# Minibinder design against a DUF4388 protein

The target was a DUF4388 domain-containing protein from Bdellovibrionota, possibly a single domain of it.

Target sequence: MSEGLLNILEEQSAMGFTGKINVLLQKNSQSFAVVLMLEGQLIHCLGANKSGEKAMLDLIFQDVSSTYDFKLVVEPEVVSAEEGIFTWSVSDLKKKSRNVYENYLKNQKLRPPNNLKLLVNADFIIKGSDVLHHEFDVLSTISDYSRVQDIYENCALLEYEITHALVSLRKKGAIKVLAGG

Starting binder: SEIEEEIEELAEELIKIAALIRKLKEYLKKNPDKSSKMIKFLISKFEKQYERIAEELEELIKKLQ

Co-folded model of the target and the binder:
């Protein structure tokens, strides 16, 4: 039924498309992402809480995973190279998206349940232990949202990166599980 | 009683977040030379989280009444 977002992007790329591809949620027509294409090349993607390369990869991941049902609105328009922050062929996107999905599969069983609630451990913060850049991004998100579902929905990282960071942070004693939830 | 259980859970979460904020603020007060932009940044986020949960709790209490 769905041909997948990659197939549609490939068709637009083959035609040398220049413009916007608006990705909307089928159920309510709300914007999920905007993809910019210049002469058949992918140059930008703007999502709700991600932009650029990660937004592009996350969009394909969500489509492949069937998390959402999408519809597309293709809008030809003038796009300058200065609006772009990367330059990928659709072939590049396919290779990168395969790598993202493979990493997702490796980490999938380590993902905590959606209803679980997490809290940052004050003693870890006070101690000043080193965290990797993506681990701090996850700590920052946990400081905004305690529920695992909300953490994954609001963090500017790919799903497997979030899972990897949570596992590492738990081992470091940086986070704890709240009772209930 | 599902509403009452949720109220209890949110109240416990607020208590734990408040304790976390207090502990970090006390640390900063006792260690002025170690003032950390990271700790201050995180306190700001925890305070916003506290406010959101407190609003949710208030709305649930209104539904019970």
């Amino acid at each position: 039924m769905s041909e997948g977002l990659l197939n549609i992007l490939e068709e637009q790329s083959a035609m040398g498309f220049t413009g916007k591809i608006n990705v909307l949620l089928q159920k309510n027509s709300q914007s999920f992402a905007v993809v910019l294409m210049l002469e058949g090349q992918l140059i930008h993607c703007l999502g709700a809480n991600k932009s650029g390369e990660k937004a592009m990869l996350d969009l394909i991941f969500q489509d492949v995973s069937s998390t959402y049902d999408f519809k597309l609105v293709v809008e030809p328009e003038v796009v300058s190279a200065e609006e772009g922050i990367f330059t990928w062929s659709v072939s590049d996107l396919k290779k990168k998206s395969r790598n993202v999905y493979e990493n997702y599969l490796k980490n999938q069983k380590l993902r905590p349940p959606n209803n679980l609630k997490l809290l940052v451990n004050a003693d870890f913060i006070i101690k000043g232990s080193d965290v990797l850049h993506h681990e701090f991004d996850v700590l920052s998100t946990i400081s905004d949202y305690s529920r695992v579902q909300d953490i994954y929905e609001n963090c500017a990282l790919l799903e497997y990166e979030i899972t990897h960071a949570l596992v590492s942070l738990r081992k470091k004693g940086a986070i704890k599980v709240l009772a209930g939830g | 009683s599902e509403i009452e259980e949720e109220i209890e859970e949110l109240a416990e979460e607020l208590i734990k977040i408040a304790a976390l904020i207090r502990k970090l603020k006390e640390y900063l007060k006792k260690n002025p030379d170690k003032s950390s932009k990271m700790i201050k940044f995180l306190i700001s986020k925890f305070e916003k989280q506290y406010e959101r949960i407190a609003e949710e709790l208030e709305e649930l209490i209104k539904k019970l009444q």

All structures and effects on binding were computed, not measured, and reflect how a structure prediction model judged each interface.

## 1. L20F and Q49N

Binder L20, in helix 1, rested against target L119 and A122, while Q49, in helix 2, touched target D144. Together, the edits were predicted to be tolerated, and the starting design remained the running best. F20 traded L119 for target V120 and N49 still reached D144, so contacts largely shifted or stayed put.

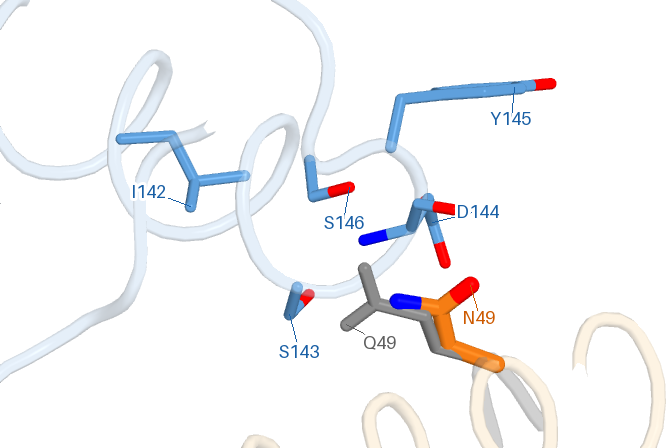
Q49N beside target I142 to S146, with the old side chain gray, the new one orange and target residues blue. Each close-up shows one of several predicted models, with close polar atoms joined by dashes; a bond that most other predictions lack is treated as absent in the text.

## 2. L20M and Y27F

These edits replaced L20 and its helix 1 neighbor Y27, which lay against target I126. Predicted binding was weaker, and both were dropped. M20 added target V120 to its partners and F27 kept I126, so the contacts did not explain the loss. Either the flexible methionine or the missing tyrosine hydroxyl could have been responsible.

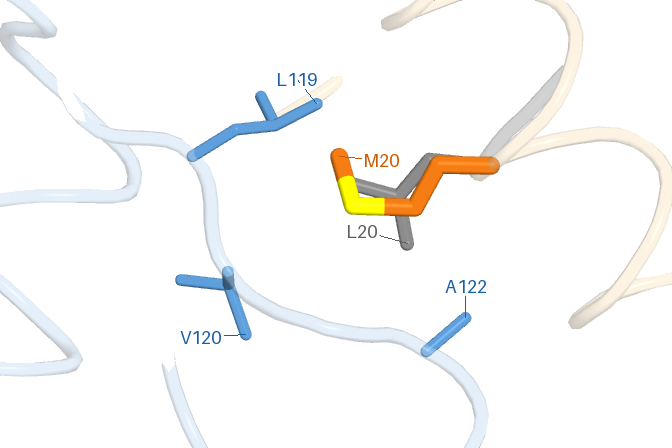
L20M with target L119, V120 and A122.

## 3. Y27L

Here the ring that met target I126 was exchanged for leucine alone. The edit was predicted to be severely damaging and was discarded. The binder could no longer be placed reliably on the target, suggesting that hydrophobicity was insufficient without the reach or flat face of a ring.

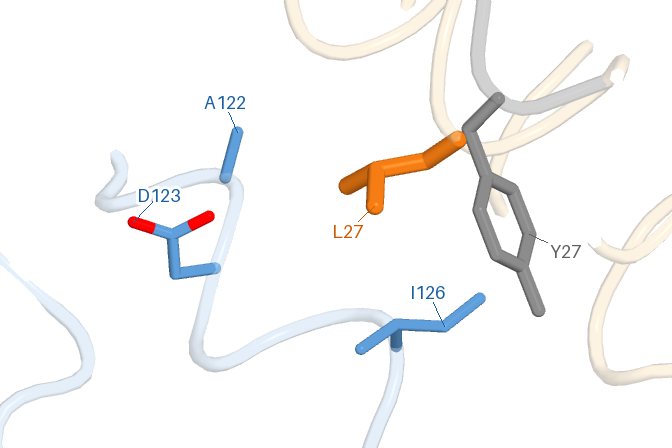
Y27L with target A122, D123 and I126.

## 4. K23H and Y27L

Y27L was paired with an edit to helix 1's K23, which touched target A122 and formed a salt bridge with target D123. A large predicted loss followed, and neither edit was kept. The binding pose was again uncertain. Since Y27L had done as much alone, histidine's own effect could not be read.

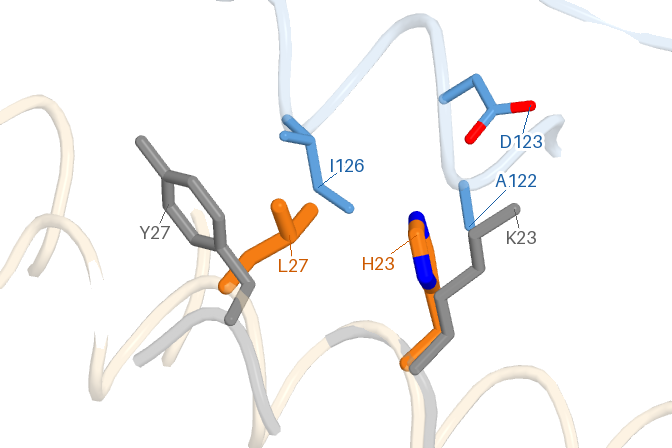
K23H and Y27L laid onto the earlier design's pose, with target A122, D123 and I126.

## 5. L20I

The leucine against target L119 and A122 became its isomer. This was predicted to improve binding and gave a new running best. I20 touched only L119, but binder K16 now reached L119 too, and binder L42 gained target F136 and S140. Branching nearer the backbone may have let both helices settle more snugly.

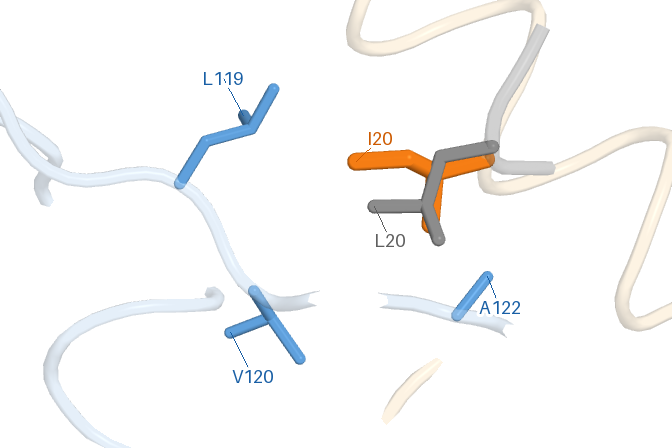
L20I with target L119, V120 and A122.

## 6. K16E and F46S

K16, in helix 1, lay across target L119 and L178; F46, in helix 2, met target V120 and S143. The pair was predicted to be advantageous and joined the running best. E16 kept both leucine contacts and formed a salt bridge with target K176, whereas S46 only grazed S143 and some other helix 2 contacts lapsed. Replacing like charges with opposite ones plausibly helped, though neither edit was tested alone.

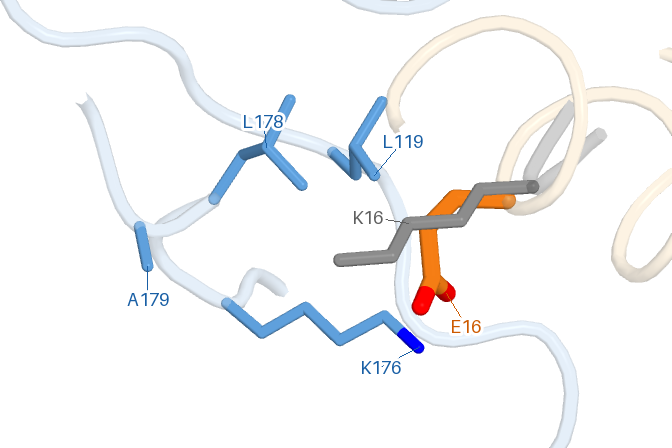
K16E with target L119, K176, L178 and A179.

## 7. S46V

Binder S46, at the edge of contact with target S143, became valine. Predicted binding was essentially unchanged, so serine stayed. V46 sat more firmly against S143, while binder I17 and I20 gained target L119 and V120, respectively. Extra packing here apparently added little.

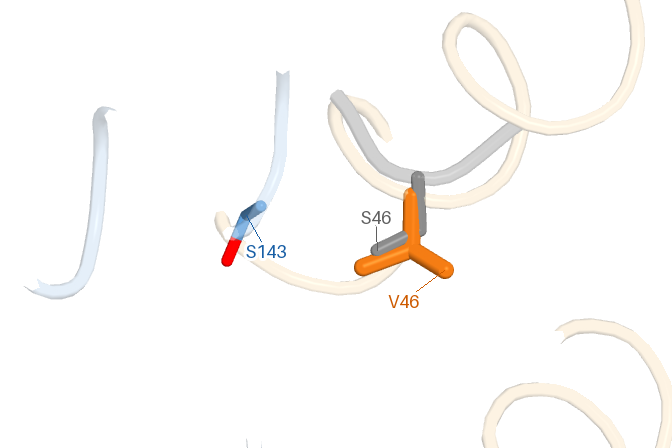
S46V with target S143.

## 8. E9Q

E9, early in helix 1, only brushed target G180. Removing its charge was predicted to be tolerated, without displacing the running best. Q9 skimmed target G180 and G181, consistent with a peripheral position where charge mattered little.

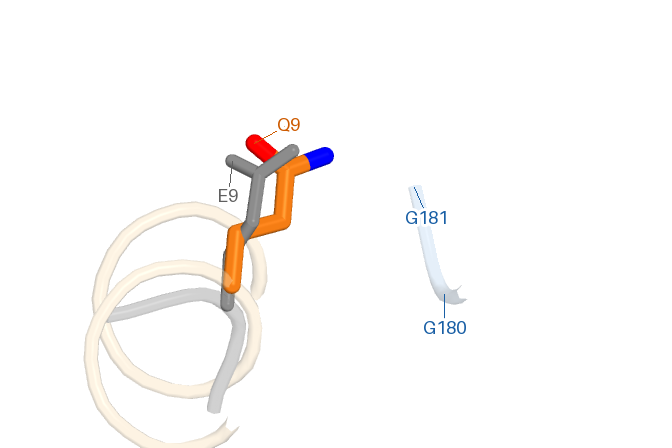
E9Q with target G180 and G181.

## 9. I39W

In helix 2, I39 nestled against target I125. Tryptophan there was predicted to impair binding greatly and was not retained. W39 touched both I125 and I126, so the loss came despite broader contact. The bulky ring may have fitted poorly in a space suited to isoleucine.

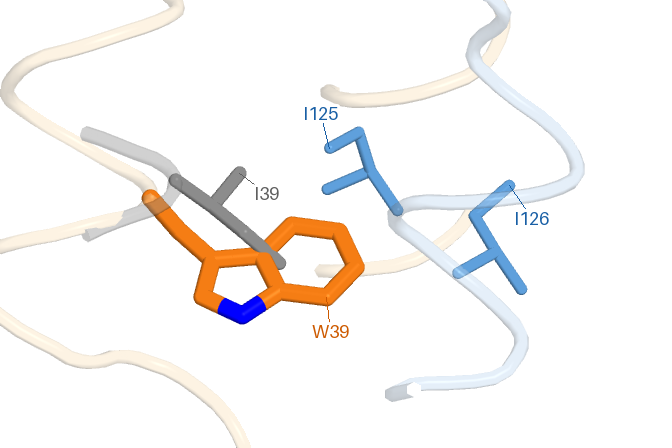
I39W with target I125 and I126.

## 10. Q49T and R52I

Binder Q49 touched target S143 and D144. Further along helix 2, R52 hydrogen-bonded to the D144 backbone and leaned on target Y145. Predicted binding was much weaker, leaving the running best in place. T49 hydrogen-bonded to the backbone of S143 and D144, but I52 found no lasting partner. Losing arginine's reach and charge was a plausible cause, though threonine may have contributed.

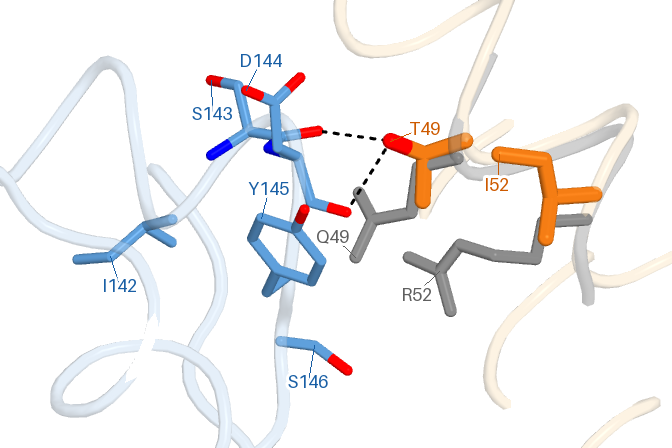
Q49T and R52I with target I142 to S146.

## 11. E16F and L42G

Binder E16 touched target L119 and L178 and paired with K176, while L42, in helix 2, lay between target I125 and F136. The result was a predicted loss, and both edits were dropped. F16 kept the leucine contacts without the salt bridge, and G42 fell out of contact. Glycine also tends to destabilize helices, but the blame could not be divided.

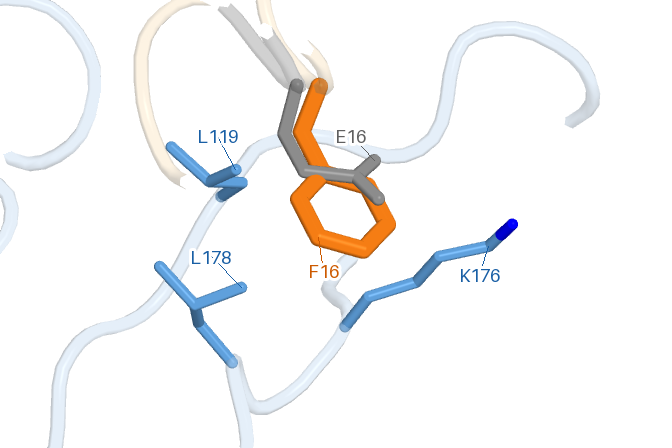
E16F with target L119, K176 and L178.

## 12. F41L

The ring of F41, in helix 2, rested on target F136. With leucine, predicted binding was stronger, and the variant became the running best. L41 kept F136, binder L42 regained target S140, and binder Q49 met target Y145 and hydrogen-bonded to S146. The smaller side chain probably let helix 2 seat better along its length.

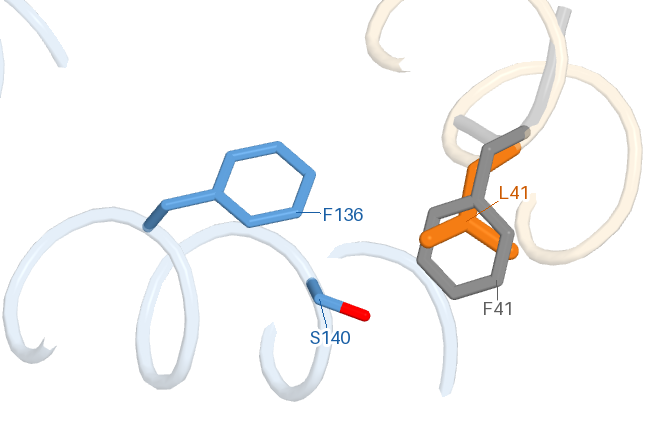
F41L with target F136 and S140.

## 13. E13D and I39D

E13, in helix 1, formed a salt bridge with target K117, hydrogen-bonded to S146 and touched L178; binder I39 met target I125. The two aspartates were predicted to be highly damaging and were discarded. D13 kept only the K117 interaction, and D39 scarcely reached I125. A charge beside that hydrophobic residue was a likely cost, although the shorter reach at position 13 could also have mattered.

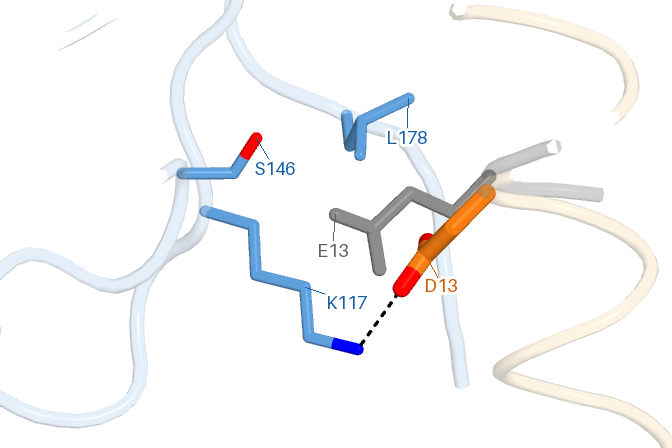
E13D with target K117, S146 and L178.

## 14. E12H

E12, in helix 1, made only glancing contact with target A179. Histidine brought neither a predicted gain nor a loss and was not carried forward. H12 lay against target L178, but this contact at the rim seemed to be worth little.

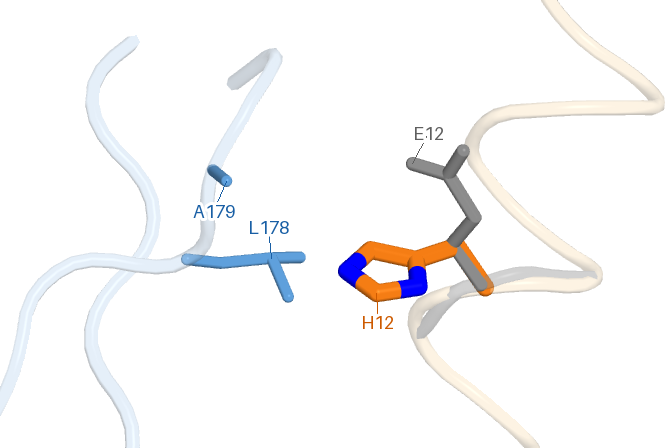
E12H with target L178 and A179.

## 15. E13I and K45R

Binder E13 engaged target K117, S146 and L178. K45, in helix 2, ran along target S140, S143 and D144, forming a salt bridge with the last. The edits were predicted to be tolerated, and the running best stood. I13 still touched K117 and L178, but both salt bridges and the position 13 bond to S146 disappeared. New hydrogen bonds to the target backbone, from R45 to S140 and Q49 to S143 and S146, may have compensated.

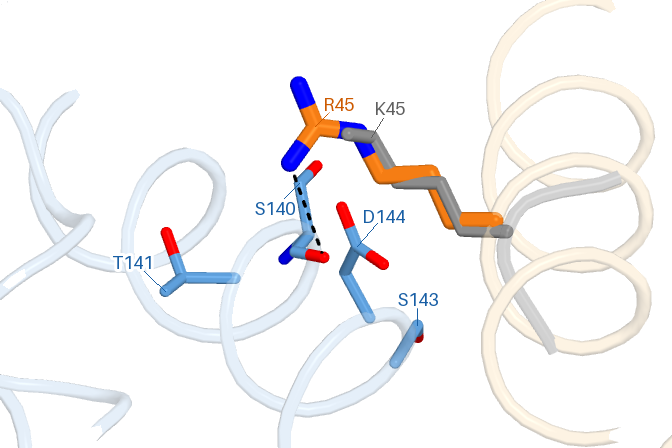
K45R with target S140, T141, S143 and D144.

## The final design and what the target wants

The overall best came from step 12 and carried K16E, L20I, F41L and F46S. Its interface was modelled with confidence, and its predicted binding was far stronger than the starting design's.

Final binder: SEIEEEIEELAEELIEIAAIIRKLKEYLKKNPDKSSKMIKLLISKSEKQYERIAEELEELIKKLQ

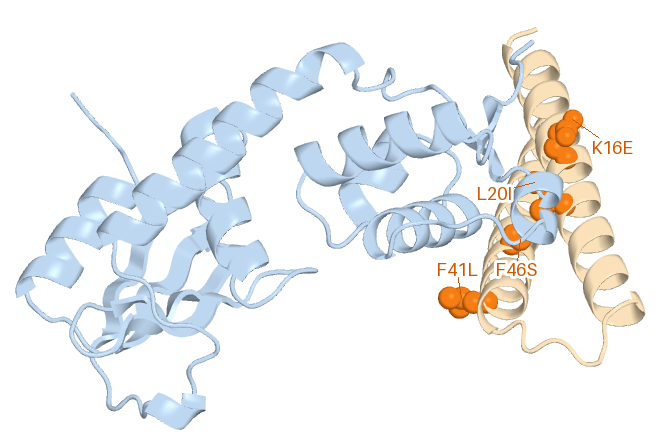
The final complex, with the target pale blue, the binder pale orange and side chains that differ from the start as orange spheres.

The predictions favored a closely fitted hydrophobic center. On the binder, that meant isoleucine at 20 against target L119, tyrosine at 27 against I126, isoleucine at 39 against I125, and leucines at 41 and 42 against F136. Binder L24 and M38 completed this surface but were never varied. Position 46 needed no large side chain, with serine and valine faring alike.

Around the center, the predictions favored long polar side chains: binder K23 facing target D123, and K45, Q49 and R52 along target D144 to S146. Glutamate suited position 16, although its salt bridge to target K176 was absent from the final model. The salt bridges of binder E13 and K45 appeared replaceable, and positions 9 and 12 accepted the edits tried.

The clearest things to avoid, by prediction, were leucine at 27 and tryptophan at 39. Aspartate at 39, glycine at 42 and isoleucine at 52 were also suspect, though each was tried only alongside another edit.